A helical minibinder against a Paenibacillus gp18 domain protein

The starting design was a helical minibinder of 76 residues that laid its first and third helices against strands and a loop of its target, the cyanophage baseplate Pam3 plug gp18 domain-containing protein from Paenibacillus.

Target sequence, possibly one domain of the protein: MYRLNINKAAVPYRFEVVIANVRYQWEIRYNDMFDFFTVDLSTGGEVLVVGEPLVYGSSLFQSMGDERFPRFTITPLDQSGIVETVTWGTLQETVFLEVEP

Starting binder sequence: QSDKEIEEIVREIMKALLKDRPDALEVKDKEIARITVLKDVEVAAVQMGLLTREEAQKALAKYSYEDLVEVLKEVQ

Predicted starting complex, target first:
């Protein structure tokens, strides 16, 4: 298990991640009106999902049968279990994107 | 929650988001603009505990890009 690091101060921004030898383009965005983050995901110029929210304890990109999506689980978690929300104040502070192959 | 109440919730959130970001619809790809705005409405409604994801998705599925332009005109 390891963490996917993001720079929340730089949102919105794009970065690339290689997962299981597949190159994905992530765009992380922040909605300051309602205090939530989303991810747009693409690969090879093809958009896979727009606006996937970072929700505490919910795995990202749950898409049954679509093999284009990452096969790893990526879940916003606080391993101490104290904070159970993803907000501006918690992301990369106590809540991290935990990756499990 | 009746269909009418669900529609009122998504529309009020939609108005708030478009009033705050009127340039959200001024992107090159109209379909991407549509999907992005509608997804933000869905996420906001669910986060606030007002709707389930399924309720929001069902109500929002009918909105075209042109429908969003009309909503934006209402709040300008």
């Amino acid at each position: 298990m390891y963490r996917l690091n993001i720079n929340k101060a730089a949102v919105p921004y794009r970065f690339e991640v290689v997962i299981a030898n597949v190159r994905y383009q992530w765009e992380i965005r922040y909605n300051d009106m309602f205090d939530f983050f989303t991810v747009d995901l693409s690969t090879g110029g093809e958009v896979l999902v727009v606006g996937e929210p970072l929700v505490y304890g919910s795995s990202l990109f749950q898409s049954m049968g679509d093999e284009r999506f990452p096969r790893f689980t990526i879940t916003p978690l606080d391993q101490s279990g104290i904070v159970e929300t993803v907000t501006w104040g918690t992301l990369q502070e106590t809540v991290f994107l935990e990756v499990e192959p | 929650q009746s269909d009418k109440e669900i529609e009122e919730i998504v529309r009020e959130i939609m108005k708030a988001l478009l009033k705050d970001r009127p340039d959200a619809l001024e992107v090159k790809d109209k379909e991407i603009a549509r999907i992005t705005v509608l997804k933000d409405v869905e996420v906001a409604a669910v986060q606030m505990g007002l709707l389930t994801r399924e309720e929001a998705q069902k109500a929002l599925a009918k909105y075209s890009y042109e429908d969003l332009v009309e909503v934006l005109k209402e709040v300008q």

Binder residues Ile13, Leu17, Ala44 and Met48 surrounded Phe34 in the target loop, while Ala16 and Asp20 lay against target Met33, with Asp20 close to the like charge of target Asp32. Along the binder's third helix, Ile35 met target Val50, Lys39 met target Gly51, and Val43 covered target Phe36 and Pro53. Binder Asp40 formed a salt bridge with target Arg29, and binder Gln47 hydrogen-bonded to the target backbone.

Structures and binding effects alike were a model's predictions, presumably reasonable guesses but never measurements. Each mutant was made from the current lead and compared with it, and its mutations were kept only if it took over the lead.

The mutant p.Thr36Asn/p.Gln47His ranked far worse than the starting design, and no reliable complex emerged. Binder Thr36 had only grazed the target, but Gln47 had rested on target Phe36 and hydrogen-bonded to the backbone of target Phe34 and Asp35. A histidine ring may have been unable to match the reach of that flexible amide.

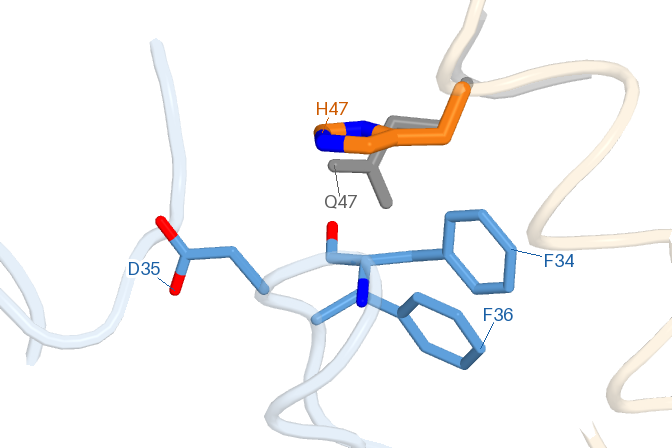
The p.Gln47His site with target Phe34, Asp35 and Phe36; close-ups show the old side chain in gray, the new in orange and target residues in blue. Here and below, any dashes link polar atoms that lie close in one sampled model; the discussion ignores those that don't recur across predictions.

The mutant p.Asp3Glu/p.Ala16Pro outperformed the starting design in silico and became the current lead. Binder position 3 made no lasting contact in either form, Pro16 lay against target Met33 as alanine had, and binder Gln47 lost its hydrogen bond to target Asp35. Proline may have offered the methionine more nonpolar surface, but the contacts did not clearly explain the gain.

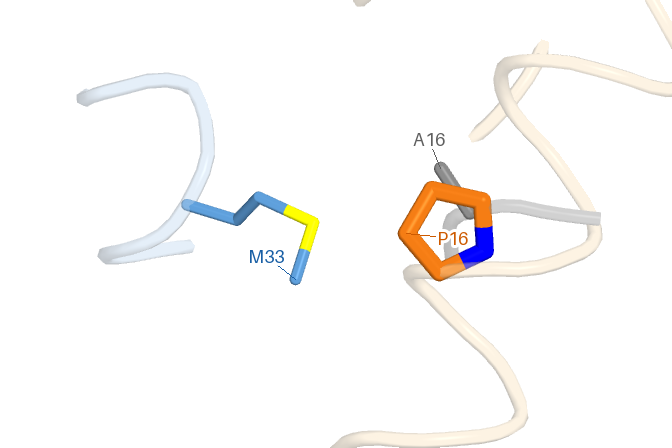
The p.Ala16Pro mutation beside target Met33.

With p.Ala44Lys/p.Gln47Ile, the design was predicted to bind far worse and could not be placed with confidence. Lysine put a long, charged chain where a methyl group had met target Phe34, and isoleucine lacked the amide that had bonded to that residue's backbone. Either change could have been responsible.

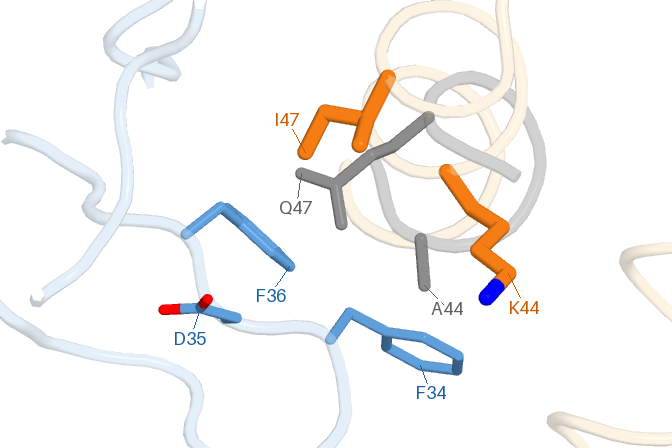
The p.Ala44Lys/p.Gln47Ile mutations with target Phe34, Asp35 and Phe36.

The pair p.Leu17Asn/p.Lys39Gln underperformed heavily in silico, leaving the binding mode uncertain. Binder Leu17 had covered target Met33 and Phe34, a nonpolar surface presumably ill suited to asparagine. Glutamine also removed a positive charge beside target Gly51, and the two effects could not be separated.

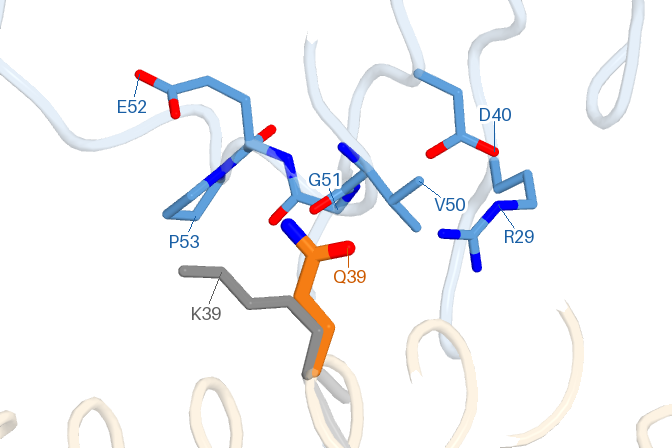
The p.Lys39Gln mutation overlaid on the earlier pose, near target Val50, Gly51 and Glu52.

The mutant p.Ile32Val/p.Lys39Phe ranked far worse and found no convincing position on the target. Binder Ile32 had merely brushed target Val47, so the likelier cause was the exchange of a flexible, charged lysine for a bulky ring against target Gly51.

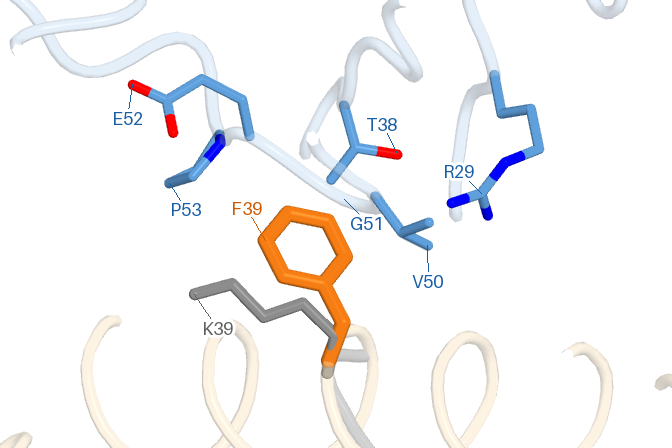
The p.Lys39Phe mutation overlaid on the earlier pose, near target Val50, Gly51, Glu52 and Pro53.

For p.Pro16Ile/p.Leu17Ala, predicted binding was far worse, with no dependable pose. Both original residues had touched target Met33, and Leu17 had also reached target Phe34. Alanine probably left a gap that a larger neighbor at position 16 could not fill.

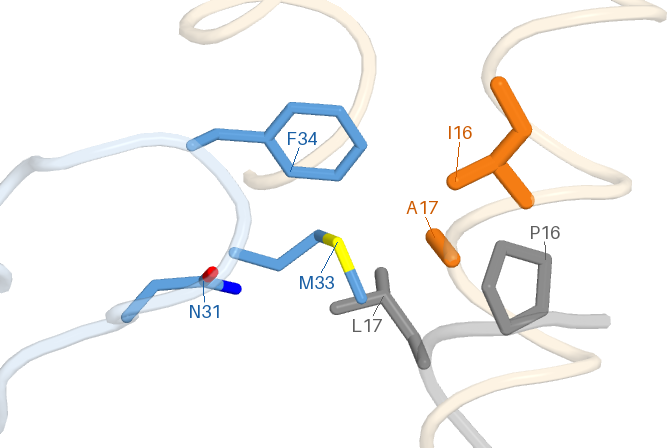
The p.Pro16Ile/p.Leu17Ala mutations with target Asn31, Met33 and Phe34.

The combination p.Ile13Arg/p.Lys39Leu ranked far below the current lead, and its placement was unresolved. Arginine brought a charge to the nonpolar cluster around target Phe34, while leucine took one away beside target Gly51. Both were plausible liabilities.

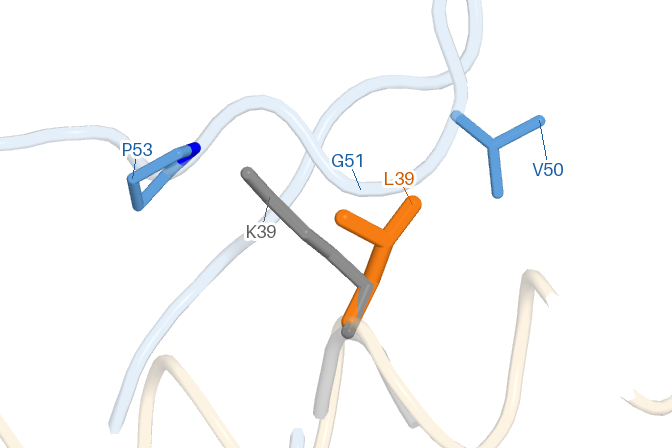
The p.Lys39Leu mutation overlaid on the earlier pose, with target Val50, Gly51 and Pro53.

The mutant p.Pro16Ala/p.Lys19Leu underperformed in silico. The restored alanine still touched target Met33, and binder position 19 had no stable contact before or after. The result was consistent with an advantage for proline in this pose, although the contacts offered no reason and an effect of Leu19 could not be excluded.

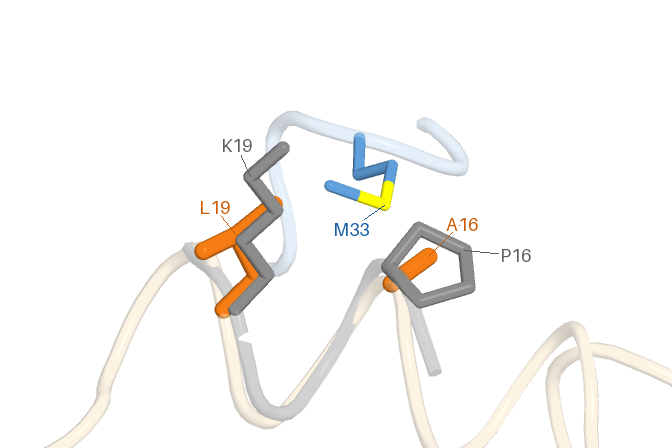
The p.Pro16Ala/p.Lys19Leu mutations with target Met33.

A design carrying p.Leu17Ile/p.Ile35Val was predicted to bind worse. Binder Ile17 kept its contact with target Phe34 but lost Met33, while Val35 still met target Val50. A new salt bridge between binder Arg21 and target Asp32 did not rescue the mutant. Side-chain shape and reach appeared to matter even when nonpolar character was preserved.

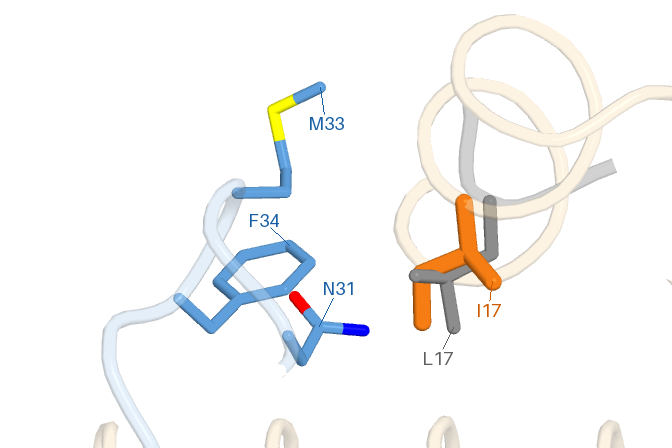
The p.Leu17Ile mutation with target Asn31, Met33 and Phe34.

The mutant p.Leu17Gln/p.Asp20Leu ranked far worse, despite several attractive contacts. Binder Gln17 hydrogen-bonded to target Asn31 and still touched Phe34, and Leu20 stayed against target Met33 without repelling Asp32. Binder Arg21 paired with that aspartate, and binder Thr36 settled against target Val50. Position 17 had, however, lost target Met33 and now held a polar amide beside an aromatic ring, which may have outweighed those gains.

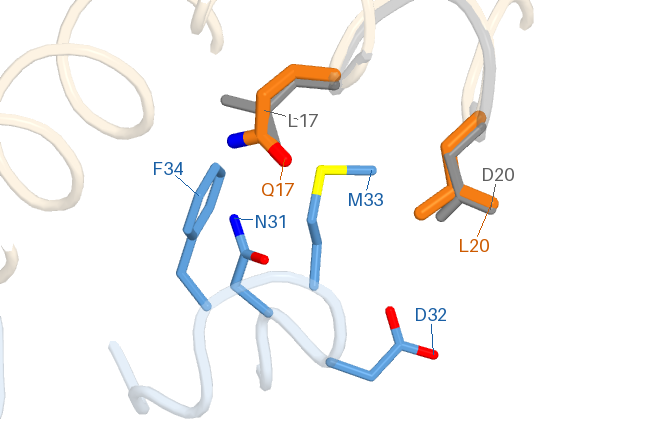
The p.Leu17Gln/p.Asp20Leu mutations with target Asn31, Asp32, Met33 and Phe34.

With p.Ile13Phe/p.Leu17Arg, the binder underperformed by a wide margin in silico and adopted a different pose. Both original side chains had pressed against target Phe34, whereas Phe13 made no persistent contact and Arg17 only skimmed the ring. Added bulk and charge probably spoiled the pocket that had received it.

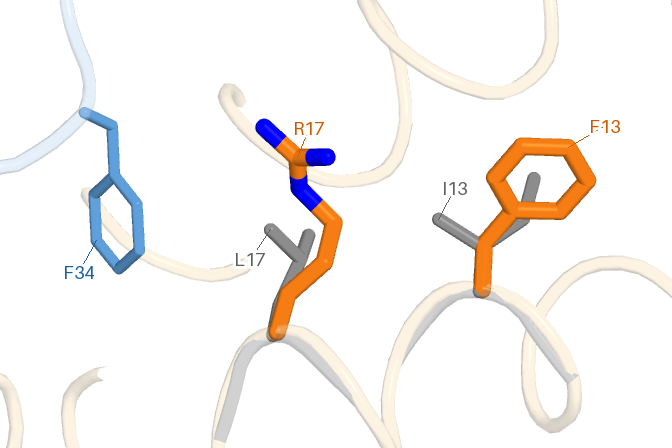
The p.Ile13Phe/p.Leu17Arg mutations with target Phe34, the old binder overlaid on the new pose.

The pair p.Lys39Glu/p.Val43Arg was predicted to bind far worse and gave no trustworthy arrangement. Arginine was probably too large and polar to replace binder Val43 over target Phe36 and Pro53. The charge reversal beside target Gly51, whose neighbor is the acidic Glu52, may have added to the cost.

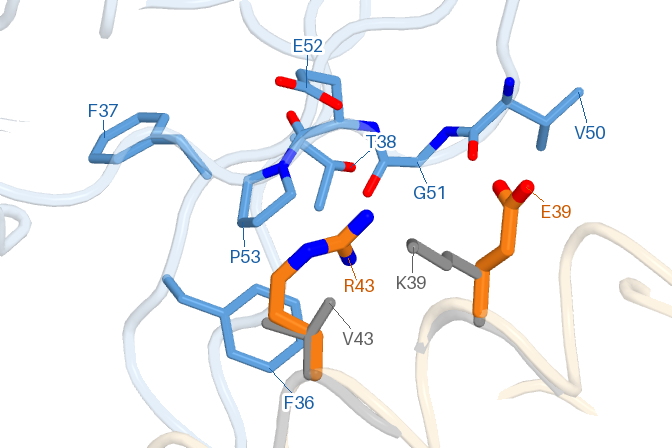
The p.Lys39Glu/p.Val43Arg mutations overlaid on the earlier pose, with target Phe36, Gly51, Glu52 and Pro53.

The mutant p.Ile35Tyr/p.Lys39Arg ranked far better and became the current lead. The pose shifted: where binder Ile35 had met target Val50, Tyr35 lay against target Ser63 and hydrogen-bonded to it. Position 39 moved from target Gly51 to Pro53, where arginine also bonded to target Ser58. Both new side chains could thus combine surface contact with a polar link to a serine.

Elsewhere, binder Pro16 gained target Phe34 and binder Leu17 gained target Phe36. Binder Asp20 escaped the like charge of target Asp32, although binder Arg21 approached that of target Arg29. Binder Asp40 gave up its salt bridge, and Gln47 its bond to the backbone of target Phe34. The gain probably reflected this whole reseating and could not be assigned to either mutation alone.

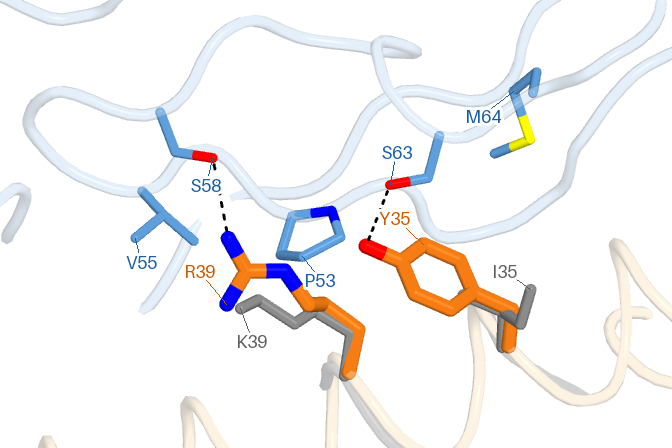
The p.Ile35Tyr/p.Lys39Arg mutations with target Pro53, Ser58 and Ser63, the old binder overlaid on the new pose.

Against this lead, p.Arg21Gln/p.Ala44Pro underperformed in silico. Binder Gln21 touched target Val50 and avoided the repulsion from target Arg29, but forfeited arginine's salt bridge with target Asp40. Pro44 added target Phe36 to its contact with Phe34, while hydrogen bonds from binder Arg39 to target Ser58 and from binder Gln47 to the backbone of target Val86 disappeared. The lost ion pair, or strain from proline within the third helix, could have explained the decline.

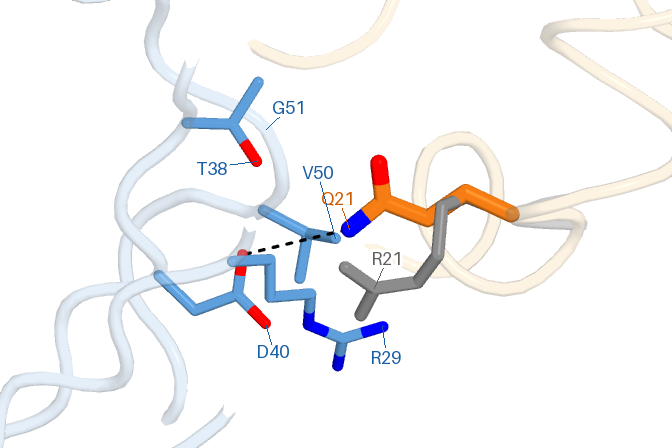
The p.Arg21Gln mutation with target Arg29, Asp40 and Val50.

The mutant p.Arg11Leu/p.Asp40Met ranked about level with the current lead and was not kept. Binder position 11 made no steady contact either way. Binder Asp40 had touched target Phe36, and methionine extended this to target Thr38, Gly51 and Pro53, yet the wider coverage brought no evident benefit.

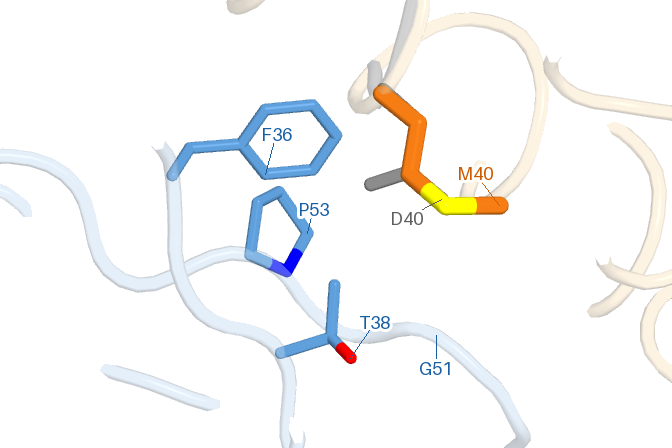
The p.Asp40Met mutation with target Phe36, Thr38, Gly51 and Pro53.

For p.Leu17Met/p.Tyr35Phe, predicted binding was far worse. Binder Met17 retained target Phe34 but lost Phe36, and Phe35, lacking the hydroxyl, no longer held target Ser63 or any other residue. Binder Pro16 also parted from target Phe34, and binder Ala24 from target Val50. Both the hydroxyl and the branched shape of leucine may have helped to seat the binder.

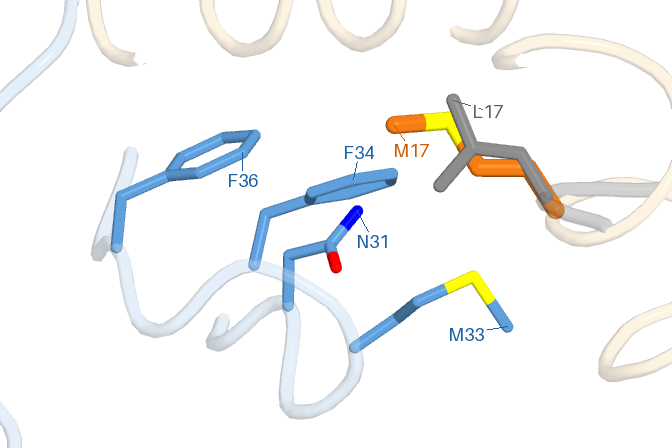
The p.Leu17Met mutation with target Met33, Phe34 and Phe36, the old binder overlaid on the new pose.

The combination p.Arg39Lys/p.Asp40Met roughly matched the current lead in silico and did not replace it. Lysine stayed against target Pro53 without bonding to Ser58, methionine again spread from target Phe36 to Thr38, Gly51 and Pro53, and binder Tyr35 gained target Met64. Either the hydrogen bond was dispensable or the added packing offset its loss.

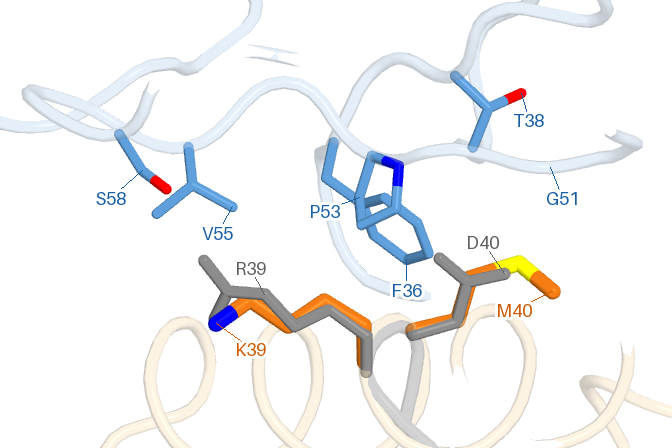
The p.Arg39Lys/p.Asp40Met mutations with target Phe36, Thr38, Gly51, Pro53 and Ser58.

The mutant p.Pro16Ala/p.Lys58Arg was predicted to bind about as well as the current lead, which was retained. Alanine touched target Met33 and Phe34 just as proline had, and binder position 58 made no lasting contact with either side chain. Any earlier advantage of proline seemed to have faded in the shifted pose.

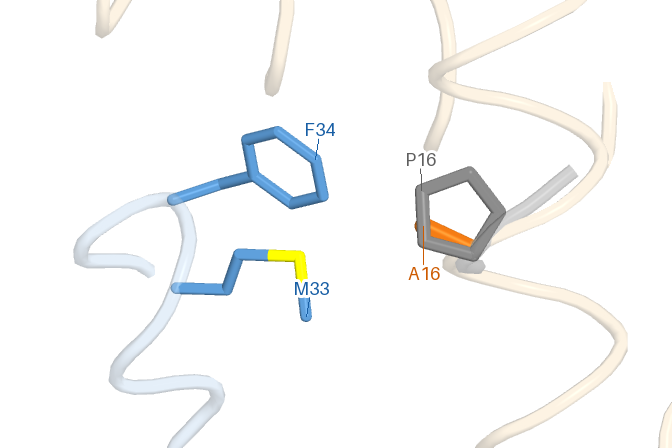
The p.Pro16Ala mutation with target Met33 and Phe34.

The best design overall carried p.Asp3Glu/p.Ala16Pro/p.Ile35Tyr/p.Lys39Arg. It ranked far better than the starting design, and its interface was predicted with confidence.

Final binder sequence: QSEKEIEEIVREIMKPLLKDRPDALEVKDKEIARYTVLRDVEVAAVQMGLLTREEAQKALAKYSYEDLVEVLKEVQ

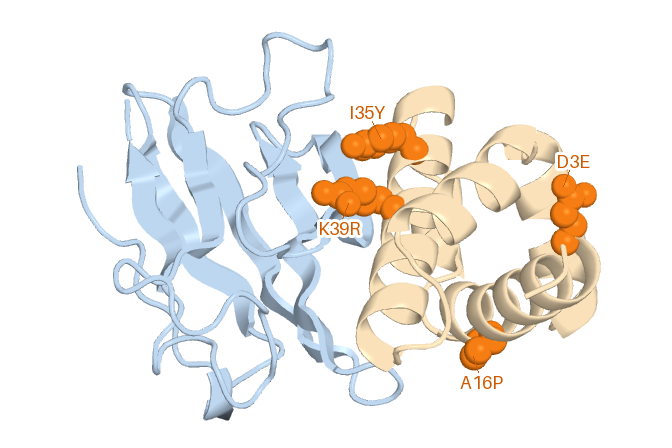
The whole final complex, with the target in pale blue, the binder in pale orange and the side chains that differ from the start as orange spheres.

The predictions favored a binder that enclosed target Met33, Phe34 and Phe36 in nonpolar side chains, supplied here by Ile13, Leu17, Val43, Ala44 and Met48, with a compact proline or alanine at position 16. Every mutant that replaced Leu17 fell behind, even with isoleucine or methionine, although each carried a second mutation. Beside this cluster, the preferred designs kept binder Gln47, whose amide reached the backbone of target Asp35 and Val86 in the final complex.

Along the third helix, the predictions favored tyrosine at binder position 35, able to hydrogen-bond to target Ser63, and a long, positive arginine or lysine at 39 over target Pro53. Binder Ala24, Val27, Ile32 and Thr36 covered the patch around target Val49 and Val50, and binder Arg21 paired with target Asp40, while binder position 40 accepted aspartate or methionine. As far as paired mutations could show, the changes to avoid were charges at binder positions 13, 17, 43 and 44, small or polar residues at 17, neutral or acidic residues at 39, and loss of the Gln47 amide or the Tyr35 hydroxyl.